Side-chain changes in a minibinder for an AP complex mu/sigma subunit domain-containing protein

The target was a eukaryotic AP complex mu/sigma subunit domain-containing protein.

Target sequence: MIKFVLMVNKQGQTRLAQYYDFLSIQERVALEAEIIRKCLGRNESQCSFVEYRGYKVIYRRYASLFFIVGVKDDDSENELGILEFIHALVETMDKYFESVCELDIMFNLEKAHFILDEMVMNGYIVETNKISILKPIHLMEKASCSLGRVQVSSYKRRERVQRLDHGGGQLGRRGHPRAGRSGRQDRGHHGAAA

Starting binder sequence: DRELFERAQRGQVLLRALRREAVEVLTQIDLSSPEGRRAIRELFAQGAALRRSGAVVDTFAWNEGLPDDDPESERRADRYMRLNFGASDEARRR

Backbone model:
């Protein structure tokens, strides 16, 4: 049962954190500081397992990011399963972001969590197939785009009149207003919410 | 806050279930059709209603469609930091 997932850069800054067991802020500060120090201080040839305060910590470096997973159990079969999970997570993010890097996580934290949330529920690994993981995410993106194209001209507050910012008014990420085929190629700005 | 954490975890599960149900419904409909757009609106409204009812704490519908200066956007970001990061990560924000 997974207790936390961290994504950390080479400077030790946490870019994504998901806890599945409650820890106080002080506990999380101490845990992250020690886990990051231990994982970043090891060389590439060392075993990717570290123990800390009753946690077994499994990690893998990918490009500029460390993928760090903590569990309570010390079973070696668990360790291999967690390494397979990390591999599936990396490949899924790599497929979605087309060669994932630190900036993709920083600017798309919601999407990164959507991927993780499809794979892990309450610390249980429930999906590892990247096509199955990405299918609901891609479908929701298509649906959001289609709805935004429908709402752009009828409901969205005009940017100069109101401050309702979703529903695809002047929103021009990849979605266009939909009313048949005509004139729908305008994409002005990214749809990422601030 | 343990209560907020437990609500956020339950919300995560419920929203995942909604997304999986959406896959089942929406893969059978032409998303560009009036019927498809209506189905999409109903599913999105269902998710929004869950969030408004307090039945879930949605830590990651945050900022979608909200302006940066909206107080709700700020509250969601604060909830995320409280639930997922150590307090000392303040410096990693731009």
């Amino acid at each position: 049962m997974i207790k936390f997932v961290l994504m950390v850069n080479k400077q030790g800054q946490t870019r994504l954190a998901q806890y599945y067991d409650f820890l106080s802020i002080q506990e999380r500060v101490a845990l992250e500081a020690e886990i990051i120090r231990k994982c970043l201080g090891r060389n590439e040839s060392q075993c990717s397992f570290v123990e800390y305060r009753g946690y077994k910590v499994i990690y893998r470096r990918y490009a500029s990011l460390f993928f760090i997973v903590g569990v309570k159990d010390d079973d070696s079969e668990n360790e291999l399963g967690i390494l397979e999970f990390i591999h599936a997570l990396v490949e899924t993010m790599d497929k979605y972001f087309e060669s994932v890097c630190e900036l993709d996580i920083m600017f798309n934290l919601e999407k990164a969590h959507f991927i993780l949330d499809e794979m892990v529920m309450n610390g249980y690994i429930v999906e590892t197939n990247k096509i199955s993981i990405l299918k609901p995410i891609h479908l929701m993106e298509k649906a959001s785009c289609s709805l935004g194209r429908v709402q752009v001209s009828s409901y969205k507050r005009r940017e100069r009149v109101q401050r309702l910012d979703h529903g695809g008014g002047q929103l021009g990420r990849r979605g266009h207003p939909r009313a048949g085929r005509s004139g729908r190629q305008d994409r002005g700005h990214h749809g990422a919410a601030a | 806050d343990r209560e907020l954490f437990e609500r956020a975890q339950r919300g995560q599960v419920l929203l995942r279930a909604l997304r999986r149900e959406a896959v089942e419904v929406l893969t059978q409909i032409d998303l560009s059709s009036p019927e498809g757009r209506r189905a999409i609106r109903e599913l999105f409204a269902q998710g929004a209603a869950l969030r408004r009812s307090g039945a879930v704490v949605d830590t990651f519908a945050w900022n979608e469609g909200l302006p940066d200066d909206d107080p709700e956007s700020e509250r969601r970001a604060d909830r995320y930091m409280r639930l997922n990061f150590g307090a000392s990560d303040e410096a990693r924000r731009r």

All structures and binding outcomes were computed rather than measured, and reflect a model's assessment of each variant's interface.

1. The first step changed the binder's fourth helix, L to A at position 83 and N to T at position 84. The backbone of L83 had hydrogen-bonded to target R28, and N84 had rested against target A17. The pair was expected to improve binding and became the parent sequence. In a shifted pose, A83 met target K111, T84 met target F114, and binder W62 engaged target F22 and R28. Compact side chains may have allowed this seating, though neither change was isolated.

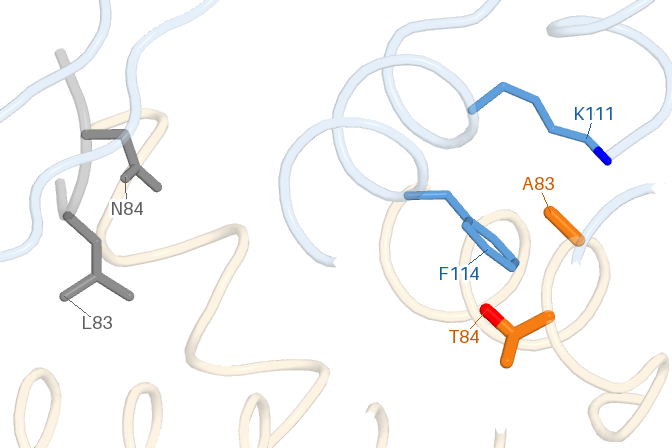
L to A at position 83 and N to T at position 84 beside target K111 and F114, with old side chains gray, new ones orange and target residues blue. The close-ups each come from a single predicted structure, whose polar contacts are dashed; only those that persist from model to model count as bonds in the text.

2. Next came F to H at position 60, in the third helix, and R to E at position 76, in the fourth. F60 had lain against target E110 and H113, and R76 against target L109. If tested, this variant was predicted to come out behind the parent sequence. H60 kept its neighbors, but the pose moved, E76 left L109, and binder R79 lost its salt bridge to E110. An added acid near that glutamate may have been unfavorable.

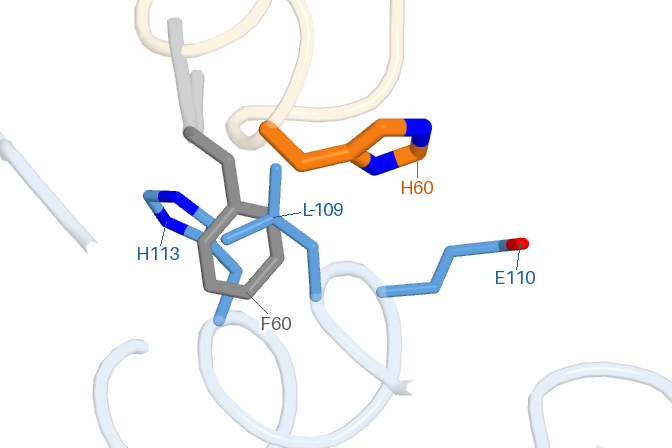
F to H at position 60, with target L109, E110 and H113.

3. Q to H at position 9, in the first helix, accompanied G to K at loop position 86. Q9 had hydrogen-bonded to the backbone of target Y20, while G86 only grazed target R149. Recognition of the target was predicted to deteriorate sharply. The binder could not be placed reliably, leaving no contacts to interpret. Histidine may have lacked glutamine's flexible reach, or lysine may have disturbed the loop.

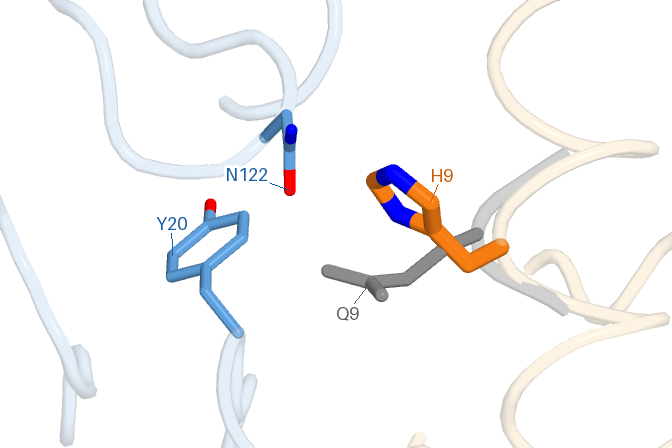
Q to H at position 9, with target Y20 and N122.

4. This step combined F to H at position 60, N to A at position 63, R to M at position 76 and R to N at position 79. F60 and R79 had contacted target E110, R76 had touched target L109, and N63 had hydrogen-bonded to target Q18 and the Y19 backbone. The variant behaved in the model as a severely compromised binder. No dependable pose emerged. Removing N63's amide and R79's charge together plausibly cost too much polar pairing.

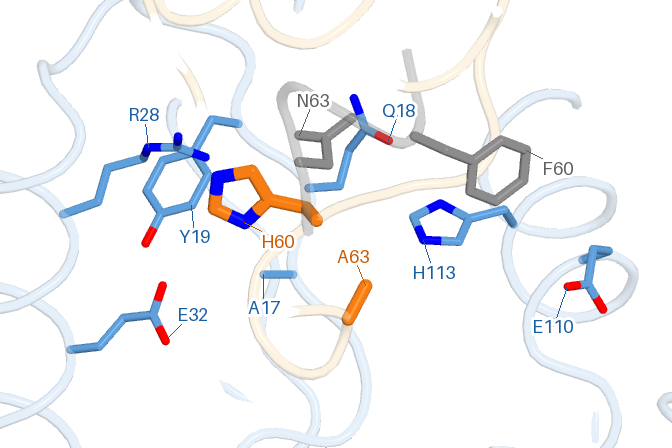
F to H at position 60 and N to A at position 63, with target Q18, Y19, E110 and H113.

5. The first helix received R to F at position 2 and Q to T at position 9. R2 had rested on target F22, and Q9 had bonded to the target's Y20 backbone. These changes were expected to weaken binding greatly, and the binder's placement became uncertain. Threonine is shorter than glutamine and less suited to helices, but the phenylalanine could equally have been responsible.

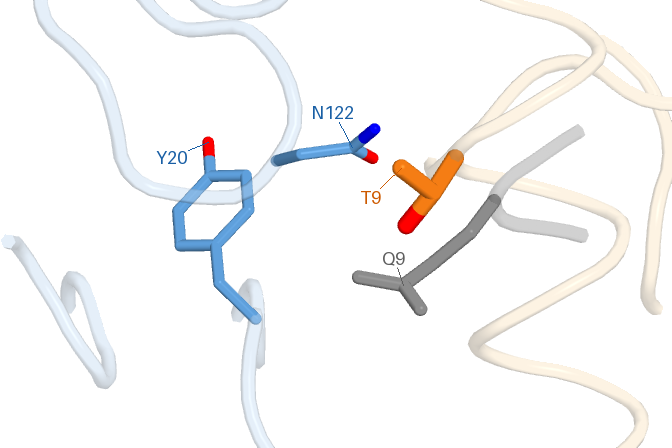
Q to T at position 9, with target Y20 and N122.

6. D to P at loop position 68 was paired with R to L at position 82, in the fourth helix. Neither old residue had held a lasting target contact. In a test, the variant was expected to come out ahead, and it became the parent sequence. L82 found a hydrophobic partner in target V152, and binder W62 replaced binder N63 in bonding to the target's Y19 backbone. P68 stayed off the interface, though it may have stiffened its loop.

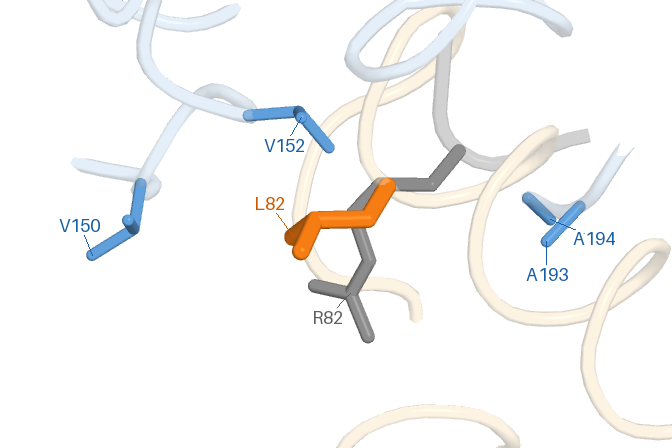
R to L at position 82, with target V150 and V152.

7. The changes were R to H at position 19, in the first helix, and R to K at position 79. R19 had touched target F114 and formed a salt bridge with target E118. R79 had paired with target E110 and bonded to the target's F107 backbone. Predicted recognition deteriorated severely, and no pose could be trusted. Histidine is short and mostly uncharged, while lysine keeps the charge but offers fewer hydrogen-bonding options, so either might have loosened an anchor.

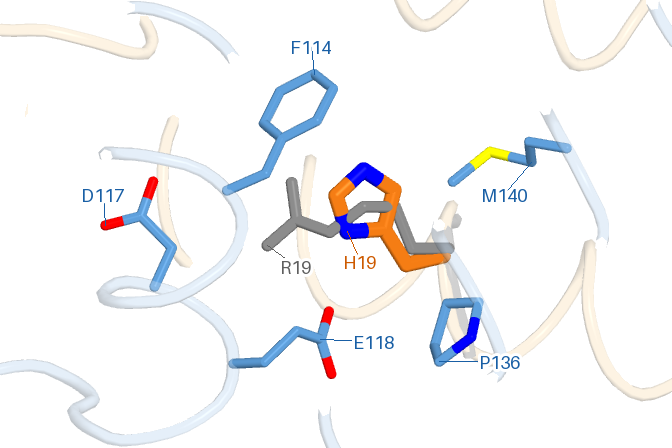
R to H at position 19, with target F114, D117 and E118.

8. This step made Q to I at position 12, R to Y at position 19, L to F at loop position 31 and I to Y at position 40, in the second helix. On the target, Q12 had bonded to D117, R19 had paired with E118, L31 had touched K142, and I40 had lain against A143 and L147. The variant was modelled as a much poorer binder, without a credible placement. Lost polar partners for the target's acids were a likely cause, and the added rings may also have crowded the interface.

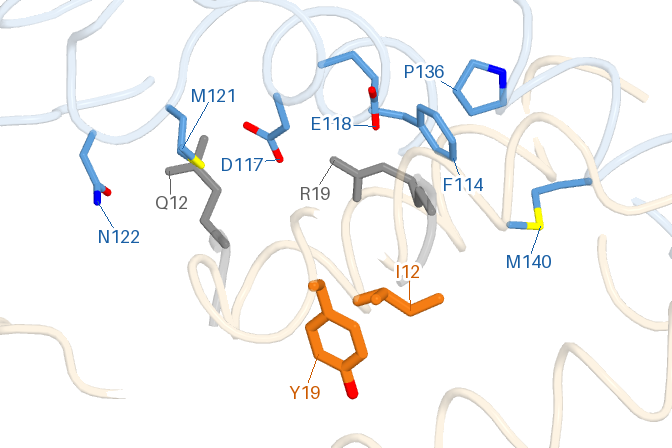
Q to I at position 12 and R to Y at position 19, with target F114, D117 and E118.

9. F to I at position 5, in the first helix, came with R to E at position 79. F5 had covered target Y20, D21 and F22, and R79 had formed the salt bridge to target E110. Binding was expected to weaken greatly. The smaller I5 no longer reached Y20, and E79 placed a negative charge beside E110. Turning attraction into repulsion probably contributed, consistent with the earlier variants lacking R79.

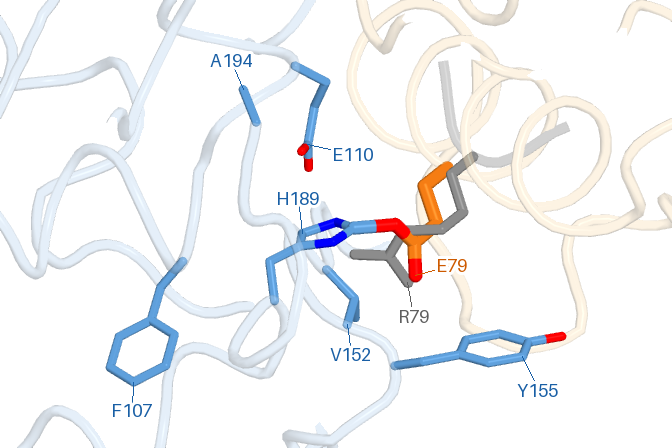
R to E at position 79, with target F107 and E110.

10. R to W at position 2 was combined with T to F at position 84. R2 had touched target F22, and T84 target F114. If tested, the variant was predicted to trail the parent sequence. W2 retained F22, and F84 spread across target K111, F114 and I137, but the pose shifted and binder L82 left target V152. The extra bulk may have displaced the binder, although the contacts did not clearly explain the result.

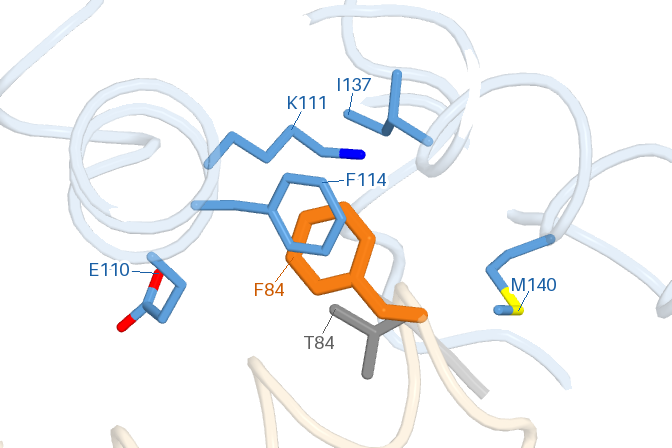
T to F at position 84, with target K111, F114 and I137.

11. The step comprised R to N at position 19, E to Q at position 64, G to F at loop position 65 and E to Y at position 72. R19 had paired with target E118, E64's backbone had bonded to target H190, G65 had brushed target R28, and E72 had no stable partner. Modelled recognition deteriorated markedly. In an altered pose, F65 reached target R28, V29 and R174, while N19 held E118 by a hydrogen bond alone. Losing the charge at 19 may have mattered, as in steps 7 and 8.

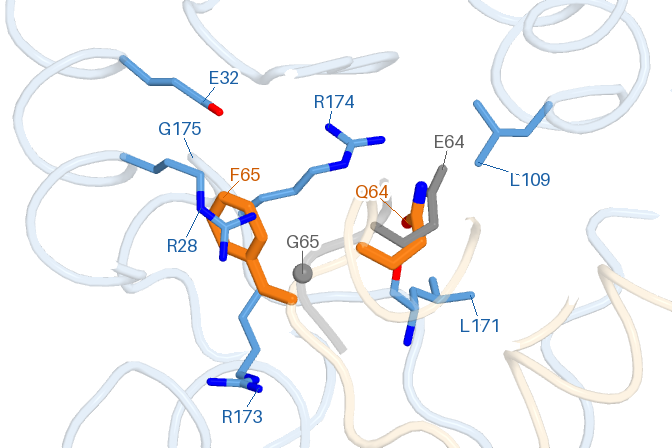
E to Q at position 64 and G to F at position 65, with target R28, L109 and R174.

12. E to Q at position 64 recurred, now with L to R at position 82. E64 had bonded through its backbone to target H190, and L82 had touched target V152. The variant behaved computationally as roughly equivalent to the parent sequence, which was retained. Both contacts disappeared, and Q64 only skimmed target L109. Neither contact therefore seemed essential, although a new backbone bond from binder G86 to target R149 may have compensated.

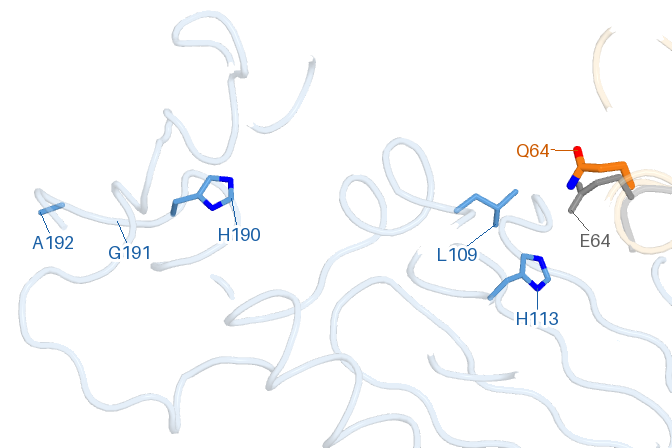
E to Q at position 64, with target L109, H113 and H190.

13. Q to F at position 9 was joined by A to L at position 61, in the third helix. By now Q9 only lightly touched target Y20 and N122, and A61 had no regular target contact. The pair was expected to weaken binding severely. F9 settled against N122, L61 found no partner, and the pose shifted, separating binder F60 and R79 from target E110. Either larger residue might have unseated the binder.

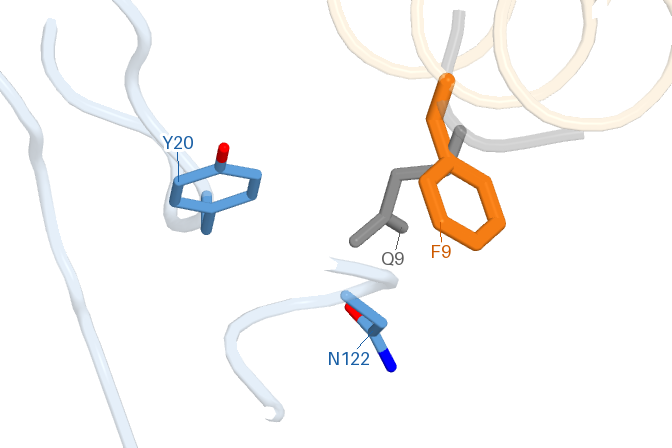
Q to F at position 9, with target Y20 and N122.

14. Histidine entered the second and third helices, through F to H at position 44 and E to H at position 64. F44 had spanned target M140, A143, S144, L147 and R149, while E64 had bonded to target H190. A test was predicted to place this variant far behind the parent sequence. H64 gained a hydrogen bond to target H113 in a shifted pose, but H44 kept only a glancing contact with L147. The polar ring probably suited this largely hydrophobic patch poorly.

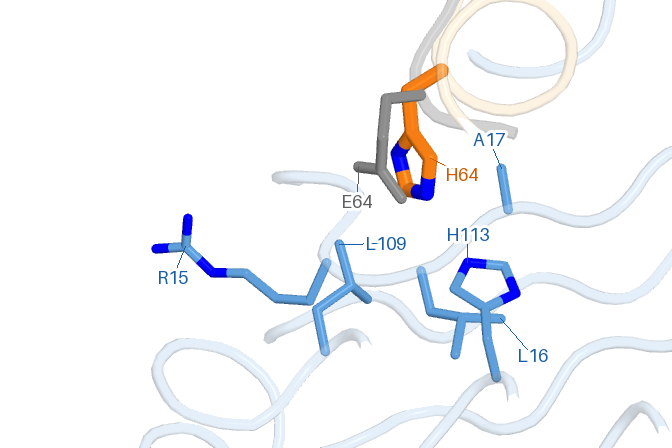
E to H at position 64, with target L16, L109 and H113.

15. The changes were L to R at position 31, S to D at position 32, R to K at position 37 and D to S at position 70. In the loop, L31 had contacted target K142 and S146, and S32 had grazed S146. R37, in the second helix, had touched target L147, and D70 had no steady partner. Recognition was predicted to improve, and the variant became the parent sequence. R31 and K37 retained K142 and L147 respectively, D32 hydrogen-bonded to S146, and S70 stayed clear. As the pose adjusted, binder L26 gained target M140 and A143. Better seating along this target helix may explain the gain, which no single change could claim.

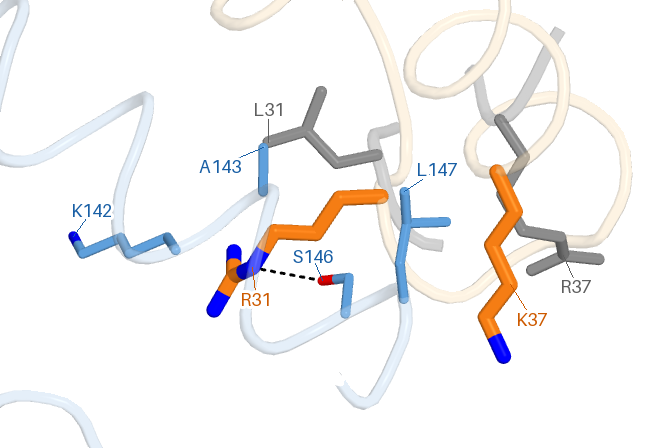
L to R at position 31 and R to K at position 37, with target K142, S146 and L147.

16. This step made D to E at position 1, Q to R at position 12, L to Y at position 26 and R to P at position 76. On the target, D1 had touched F22, Q12 had bonded to D117, L26 had nestled against L139, M140 and A143, and R76 had paired with E110. The variant was modelled as a badly compromised binder. The pose moved, E1 added S24, R12 touched D117 without the hydrogen bond, Y26 kept only L139, and P76 lost contact. Tyrosine may have been too bulky, and proline may have distorted the fourth helix.

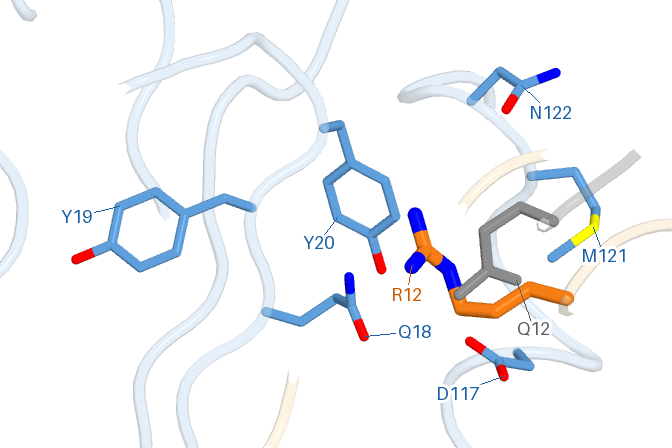
Q to R at position 12, with target Q18 and D117.

The best design overall was that of step 15, which carried the changes from steps 1, 6 and 15 and was predicted to bind far better than the starting sequence.

Final binder sequence: DRELFERAQRGQVLLRALRREAVEVLTQIDRDSPEGKRAIRELFAQGAALRRSGAVVDTFAWNEGLPPDSPESERRADRYMLATFGASDEARRR

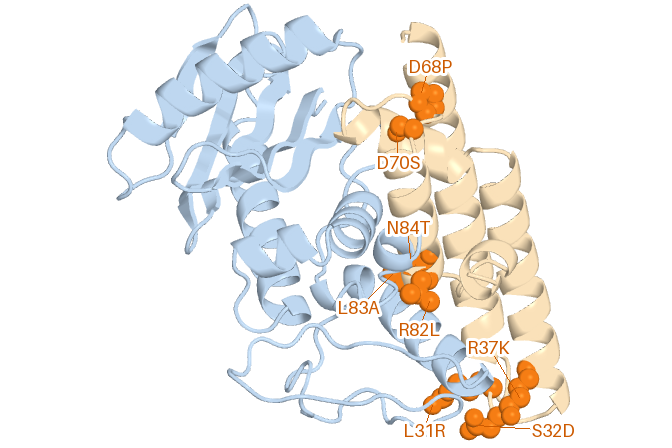
The final complex, with the target pale blue, the binder pale orange and side chains differing from the start as orange spheres.

Because changes always came in groups, the preferences at single positions remained inferences. The predictions favored arginines opposite the target's acids, with binder R19 and R20 at target E118 and binder R76 and R79 at target E110. They also favored hydrophobic binder residues V23, L26, I40 and F44 along the target helix bearing L139, M140, A143 and L147. Binder F5 and W62 supplied aromatic rings near target F22, as F60 did at target H113. Binder Q12, D32 and N63 offered hydrogen bonds to target D117, S146 and Q18, respectively, and compact residues at binder positions 83 and 84 suited target K111 and F114.

The predictions argued against replacing binder Q9, R19 or R79, placing acids near target E110, exchanging binder F44 or F60 for histidine, and introducing large rings at binder positions 26, 40 or 84. New contacts were generally favored only when the existing salt bridges and hydrophobic packing survived.